# Mutating a minibinder against a bacterial DUF523 protein

The target is a DUF523 domain-containing protein from bacteria.

Target sequence: MDGGPIRIGVSACLLGRKVRYDGRHKHDPYLTGALGPLFEWVPVCPEVECGLPVPREAMRLVGDPAQPRLVTIDSGTDHTDRMRIWAEERLRQIESLGLRGFVLKRNSPSCGTEGVAIHDAGGRPIAHGAGCWARALAERFPGLPAVDEERLKDPAVLAWFVEGARKGAATAGRR

Starting binder sequence: QRYDYDYEDIYDLMDDFIDYAEENGLSDDARDFYRIAYKLSKYENETMLNEAEDFVYRYRRRIRR

Structure prediction before any mutation:
């Protein structure tokens, strides 16, 4: 272990960037304060980076739980392919950066690590799973520690995340 | 219709209610709050603020029964 900072990907709104659908942020002072000295944060906002505006309609996961679609809640515009094409390129970039973990915004249809509702065409929840970006990250980097910002507030989860990030176990066998 | 809340207070309350709705599987409620927050963020006028305040007050009463 050298003494360099550990690079961690993070949903950009958690660092105070005004990228949410309503033009606000979800700045998490625990991340920027208490955890700031431990990590070099690499912000990612899938929805803005794939080309969607701020503000924008909120989106949901819809359809087949095995391959959900990312759809705006009022207009019904399907952004699944736009997100997938962006994610493929972004994952190549992420790989070169050597990230040791990811902190992902809870409940986001792009970033949520688990428990994101998937709806039928009538708007009823039929399943739960990962957001489309979180799913792509897990598929590409299956051992990469990934957690939402609320789970990190549990000291046991934080210890697990920091230890996993320091060991580099998720990415070490891939070099 | 009340004007006591500033925009930031209303957004914070809607975020809290979105979290509540999603934790309880109330997808229609969460959608309604997402719609209102988007409209408020896009237009930020007295009419939109009043609509948001009214919805927040009605929802708070409903979930407390």

All structures and binding outcomes here are computed predictions, and none comes from an experiment.

## Trial 1

Binder mutations Y11F, Y34F and S41G have a predicted effect that is strongly unfavorable for binding. In the starting design, which serves as the template, Tyr11 on helix 1 rests against the target's Arg24. On helix 2, Tyr34 lies against target Tyr21, Ala58 and Ile73, and Ser41 meets target Asp22. Each mutation removes a hydroxyl, and the variant has no reliable bound position, so the damage cannot be traced to one site.

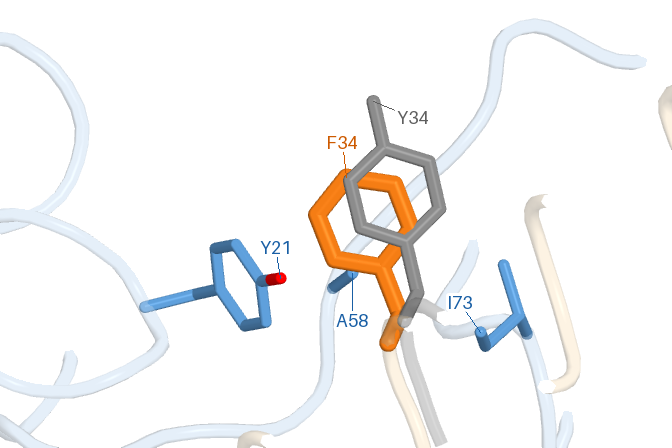
Y34F laid onto the template's pose near target Tyr21, Ala58 and Ile73, with the old side chain gray, the new one orange and target residues blue. Throughout, dashed lines are the polar contacts of just the one model drawn; a bond that most other predictions lack is treated as absent in the text.

## Trial 2

D9E, Y11F and Y34A together are a probable large impairment of predicted binding. Binder Asp9 has no lasting target contact, and Phe11 keeps a ring, but Ala34 gives up most of the side chain that covers target Tyr21, Ala58 and Ile73. That lost packing plausibly explains why no dependable complex emerges.

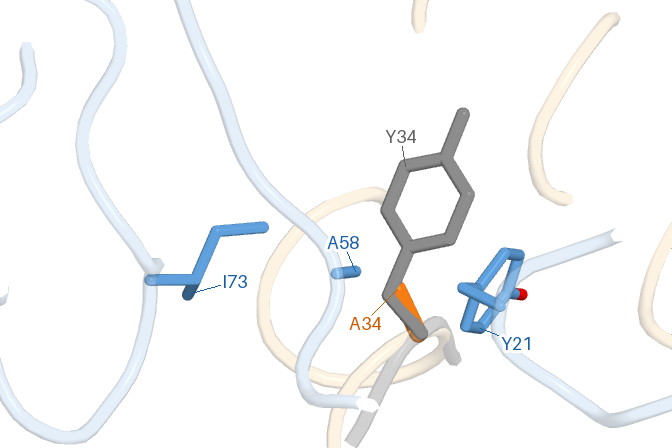
Y34A with target Tyr21, Ala58 and Ile73.

## Trial 3

As a variant of the template, Y11Q with I18W is predicted to be a much weaker binder. Glutamine removes the flat ring lying against target Arg24, while tryptophan adds bulk where binder Ile18 only grazes target Tyr21. Either lost packing or crowding on helix 1 could leave the binder's placement as uncertain as it is.

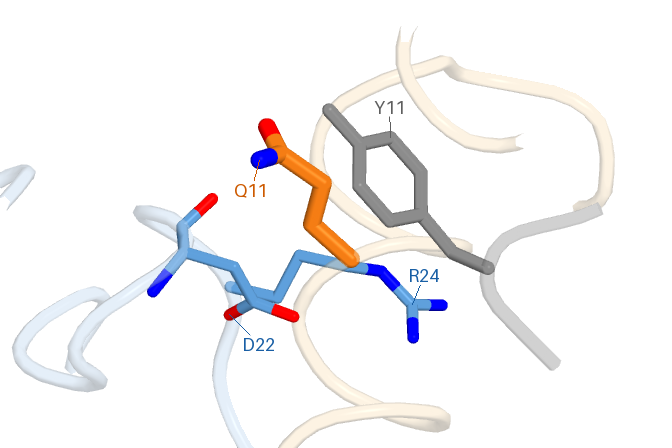
Y11Q laid onto the template's pose beside target Asp22 and Arg24.

## Trial 4

For the A37E and Y38E variant, the modeled interface binds far worse. In the template's helix 2, Ala37 sits against target Tyr21, and Tyr38 spans the target loop of Pro55, Arg56 and Glu57. The variant finds no convincing seat, perhaps because two carboxylates replace close packing in a region that already holds the target's acidic Asp22 and Glu57.

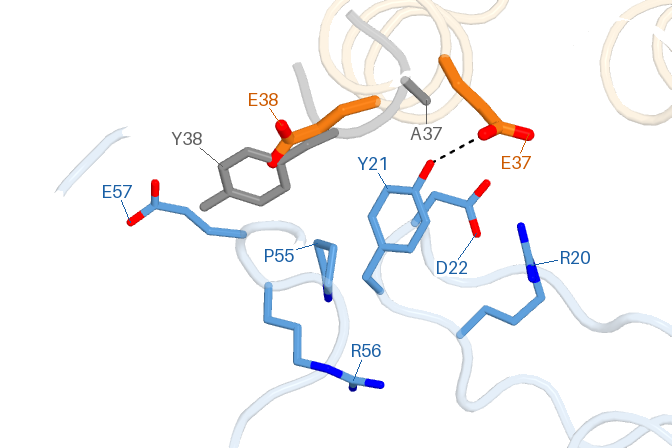
Y38E and A37E with target Tyr21, Asp22, Pro55, Arg56 and Glu57.

## Trial 5

With D15E, D19Y and F33E, the binder is predicted to grip the target much less well, and its placement is unresolved. Binder Asp15 forms salt bridges with target Arg20 and Lys26, despite the like charge of target Asp22 nearby. Glutamate keeps the charge but reaches farther, which may spoil the fit. The other mutations could also matter, although binder Asp19 only brushes target Asn107, and binder Phe33 hardly meets target Tyr21.

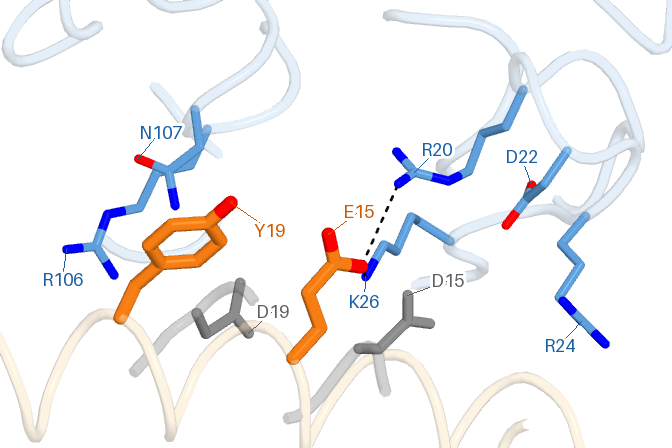
D15E and D19Y with target Arg20, Asp22, Lys26, Arg106 and Asn107.

## Trial 6

The pair modeled here is D15V and R31W, and it appears to impair binding severely. Valine cannot make the salt bridges to target Arg20 and Lys26. On helix 2, tryptophan removes the like-charge pairing of binder Arg31 with target Arg60, but puts a bulky ring beside Arg60 and target Ile73. No trustworthy complex results, so any relief from repulsion seems outweighed.

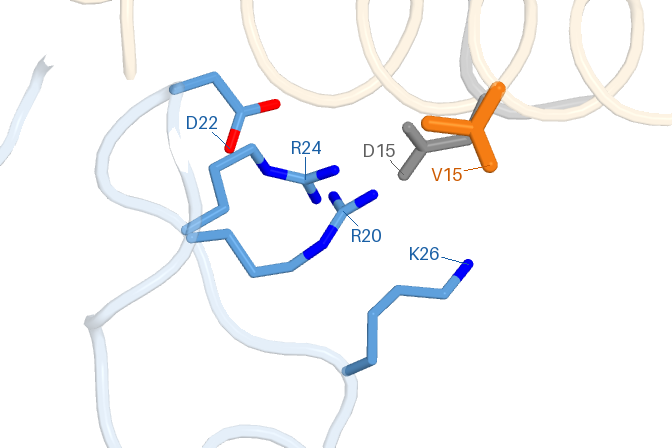
D15V laid onto the template's pose among target Arg20, Asp22, Arg24 and Lys26.

## Trial 7

The computed effect of D15T and E22Q is strongly unfavorable for binding. Each neutralizes an acid on helix 1, and the binder no longer docks reliably. Binder Glu22 has only a glancing contact with target Asn107, making position 15 the likelier cause: threonine is polar but offers no charge to target Arg20 and Lys26.

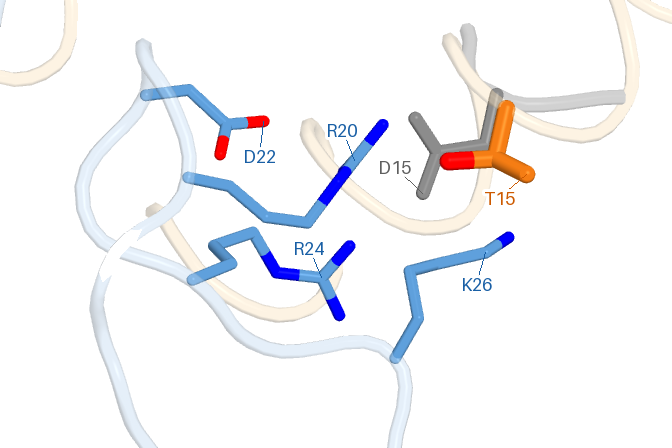
D15T laid onto the template's pose near target Arg20, Asp22 and Lys26.

## Trial 8

R35A, Y38V and S41N amount to a probable major impairment in modeled binding. Alanine cannot keep the packing and salt bridge between binder Arg35 and target Asp74. Valine is much smaller than the tyrosine covering target Pro55 through Glu57, and asparagine adds bulk beside target Asp22. With three contacts along helix 2 altered and no clear bound arrangement, their shares cannot be separated.

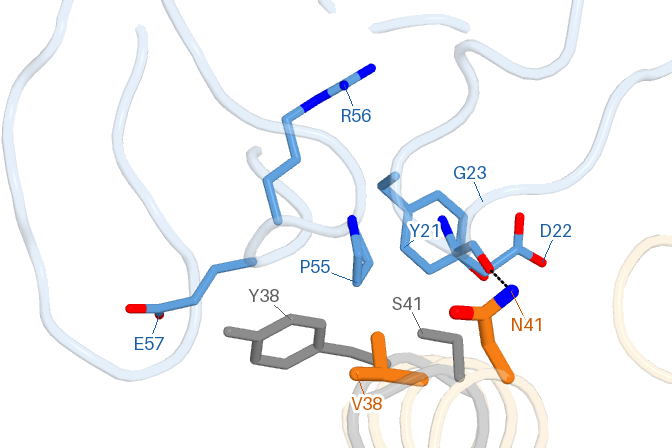
Y38V and S41N with target Tyr21, Asp22, Pro55, Arg56 and Glu57.

## Trial 9

Relative to the template, the D12L, D15L and R35I variant is expected to be a far weaker binder. Hydrophobic side chains replace three salt-bridging residues: Asp12 pairs with target Arg24, Asp15 with target Arg20 and Lys26, and Arg35 with target Asp74. The docking becomes uncertain, consistent with a charged surface that needs matching charges.

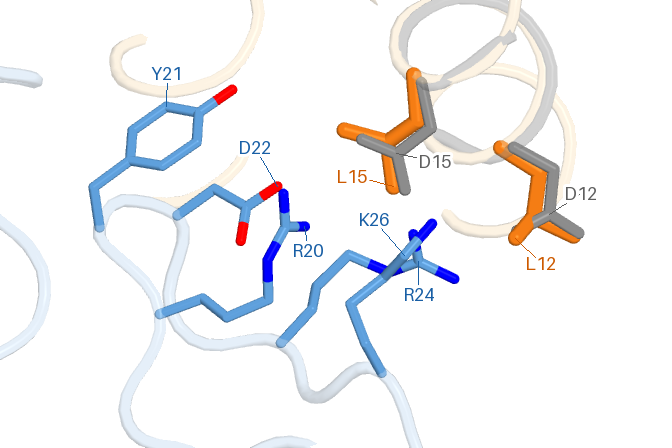
D15L and D12L laid onto the template's pose near target Arg20, Arg24 and Lys26.

## Trial 10

For the Y11F, L26Y and S41G variant, the interface is predicted to bind better. Phe11 keeps the contact with target Arg24 and also lies against target Asp22. Gly41 only skims target Asp22 and Pro55, and loop position 26 has no persistent target contact before or after. Elsewhere, binder Asp19 gains a hydrogen bond to target Asn107, and binder Lys42 settles against target Pro55.

Removing the serine side chain may let helix 2 sit closer, though no mutation is isolated. All three enter the template. Since Y11F and S41G also appear in trial 1, suspicion there shifts to Y34F.

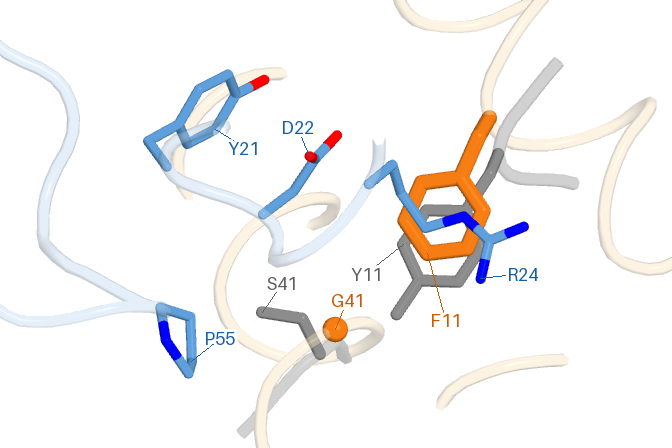
Y11F and S41G with target Tyr21, Asp22, Arg24 and Pro55.

## Trial 11

With Y7F, A30V and K42R, the binder's computed grip is far worse. Binder Tyr7 and Ala30 lie just within reach of target Arg24 and Arg60, respectively, while Lys42 leans on target Pro55. The larger valine or arginine might crowd helix 2, but these modest contacts do not readily explain why the variant lacks a credible bound position.

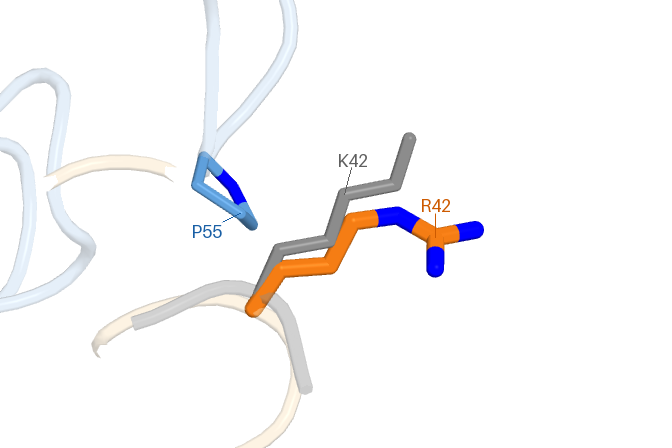
K42R beside target Pro55.

## Trial 12

Modeling E8Y, R35H and G41R suggests that they greatly impair binding. In the template, Glu8 forms a salt bridge with target Arg24, and Arg35 forms one with target Asp74. Tyrosine and the mostly neutral histidine are poor substitutes, while Arg41 puts a long side chain where glycine has none. Lost charge pairing or crowding could account for the ill-defined complex.

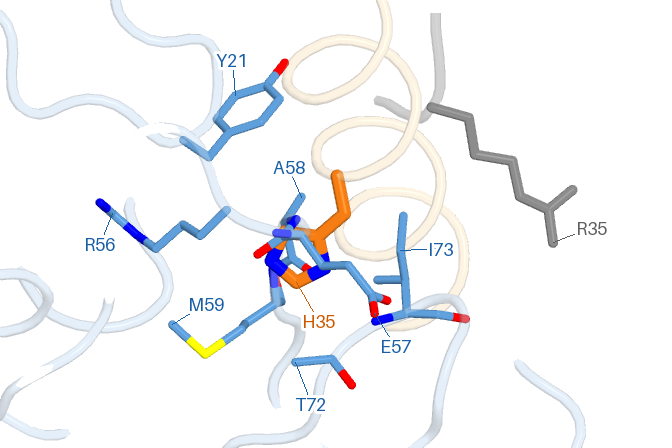
R35H laid onto the template's pose near target Glu57, Ala58 and Ile73.

## Trial 13

Y7R, D19E and N24H are predicted to be unfavorable for binding, though the complex holds together. Glu19 keeps the salt bridge that Asp19 makes with target Arg106 but loses the hydrogen bond to target Asn107, suggesting that the shorter acid fits better. Arg7 loses tyrosine's faint contact with target Arg24, and binder position 24 stays out of regular contact. Binder Ser27 also loses its hydrogen bonds to target Arg60 and His119.

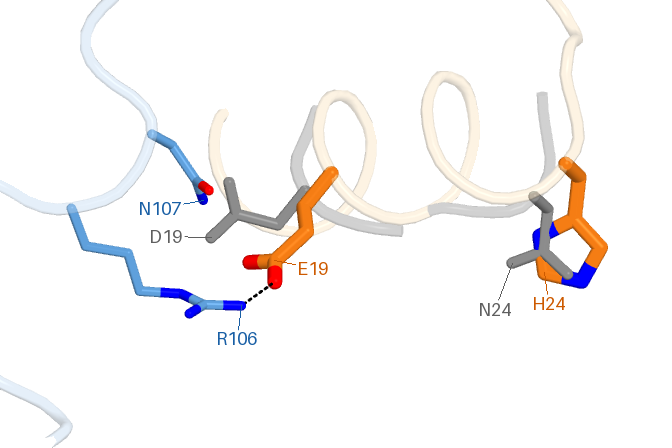
D19E and N24H with target Arg106 and Asn107.

## Trial 14

Y34K with Y38F is a probable impairment of computed binding, again with the complex intact. Phe38 keeps all of tyrosine's partners, target Tyr21, Pro55, Arg56 and Glu57, so the ring seems sufficient for those contacts. Lys34 still lies along target Tyr21 and Ala58 but no longer reaches Ile73, and the backbone hydrogen bond between binder Ser27 and target Arg60 disappears. The narrower lysine probably fills this site less well.

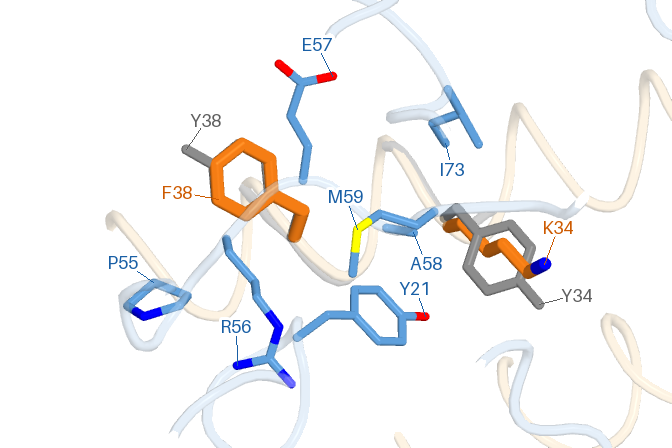
Y38F and Y34K with target Tyr21, Pro55, Arg56, Glu57, Ala58 and Ile73.

## Trial 15

As a variant of the template, D4L with R31A is predicted to be a stronger binder. Loop position 4 makes no regular target contact with either side chain. Arg31 rests against target Ile73, whereas Ala31 only grazes Ile73 and target Arg60, and binder Glu23 gains a salt bridge with target Arg106.

Alanine may help by removing positive charge near Arg60 without the bulk of the tryptophan in trial 6, although D4L could also contribute. Both mutations join the template.

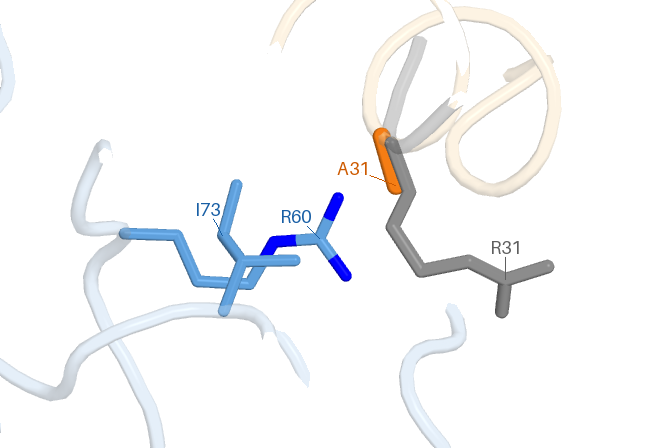
R31A with target Arg60 and Ile73.

## Trial 16

For the Y34F and A37G variant, the predicted interface binds much worse and has no settled geometry. Both positions face target Tyr21. Phenylalanine drops the hydroxyl at 34, while glycine removes the contacting methyl group at 37 and may loosen helix 2.

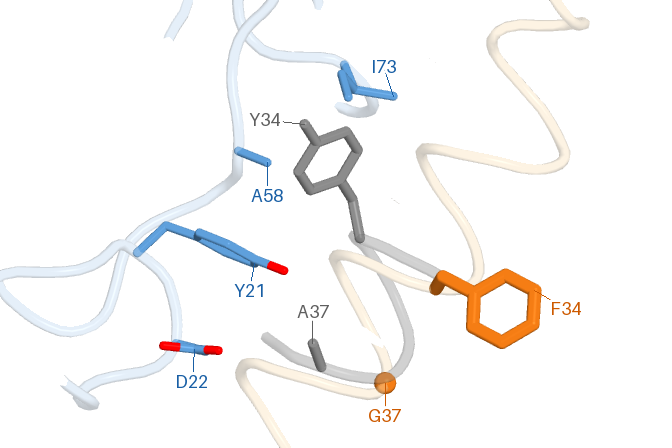
Y34F and A37G laid onto the template's pose near target Tyr21, Ala58 and Ile73.

## Trial 17

With D19E and Y34F, the binder is expected to grip the target far less well. Glu19 may again forfeit the hydrogen bond to target Asn107, but the complex survives that mutation in trial 13. Here it cannot be placed reliably, which points toward Phe34 beside target Tyr21, Ala58 and Ile73.

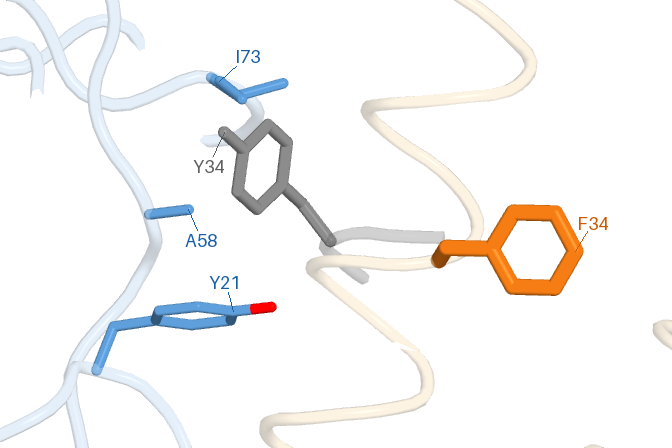
Y34F laid onto the template's pose beside target Tyr21, Ala58 and Ile73.

## Trial 18

This model combines F17L and Y34F, which appear to impair binding sharply. Binder Phe17 has no sustained target contact, though shrinking it could disturb the binder's own fold. The bound arrangement is again uncertain, and the only interface side chain changed is Tyr34.

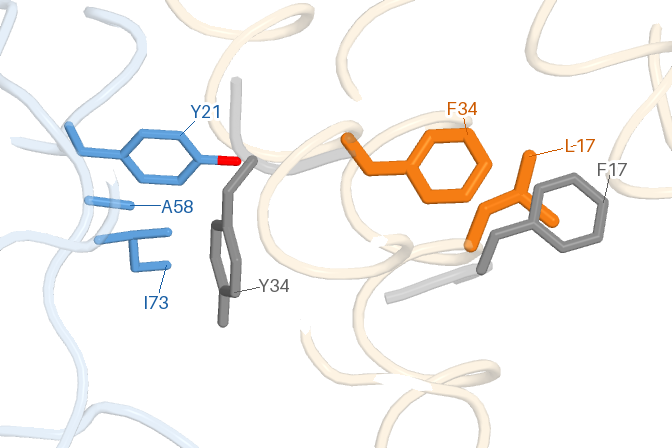
Y34F and F17L laid onto the template's pose, with target Tyr21, Ala58 and Ile73.

## Trial 19

Y34F, M48A and E53K have a strongly unfavorable predicted effect on binding. Binder Met48 and Glu53 lie on helix 3, with no consistent target contact. Y34F is never tested alone, yet every variant carrying it lacks a dependable complex. A polar tip may matter at 34, since lysine stays docked while phenylalanine and alanine do not, but tyrosine shows no hydrogen bond to the target that would confirm this.

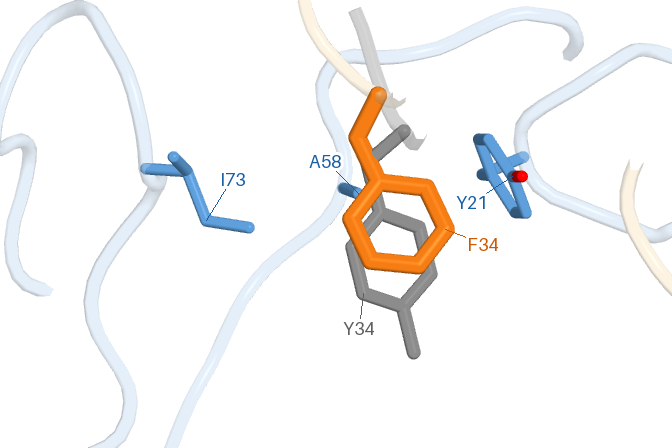
Y34F laid onto the template's pose, with target Tyr21, Ala58 and Ile73.

## What the target wants from a binder

The best design comes from trial 15 and carries D4L, Y11F, L26Y, R31A and S41G. Its interface is modeled with confidence, and it is predicted to bind better than the starting design.

Final binder sequence: QRYLYDYEDIFDLMDDFIDYAEENGYSDDAADFYRIAYKLGKYENETMLNEAEDFVYRYRRRIRR

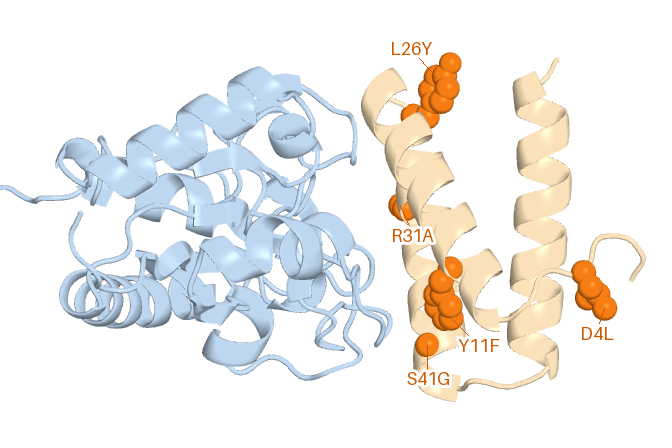
The whole final complex, with the target pale blue, the binder pale orange and side chains that differ from the start as orange spheres.

On helix 1, the predictions favor acids facing the target's basic loops: Glu8 for Arg24, Asp15 for Arg20 and Lys26, and Asp19 and Glu23 for Arg106. Aspartate seems to have the best reach at 15 and at 19, where it also bonds to target Asn107. An aromatic ring at 11 suits target Asp22 and Arg24.

On helix 2, they favor Tyr34 against target Tyr21, Ala58 and Ile73, and an aromatic ring at 38 across target Tyr21 and Pro55 through Glu57. Ser27 supplies hydrogen bonds to target Arg60 and His119, Arg35 pairs with target Asp74, and Lys42 rests on target Pro55. Small residues suit 31, 37 and 41, with Ala37 keeping its methyl against target Tyr21.

Because mutations always come in groups, each preference is an inference. The predictions argue against replacing Tyr34, even with phenylalanine, neutralizing Asp15 or Arg35, placing acids at 37 and 38, and adding bulk at 31 or 41.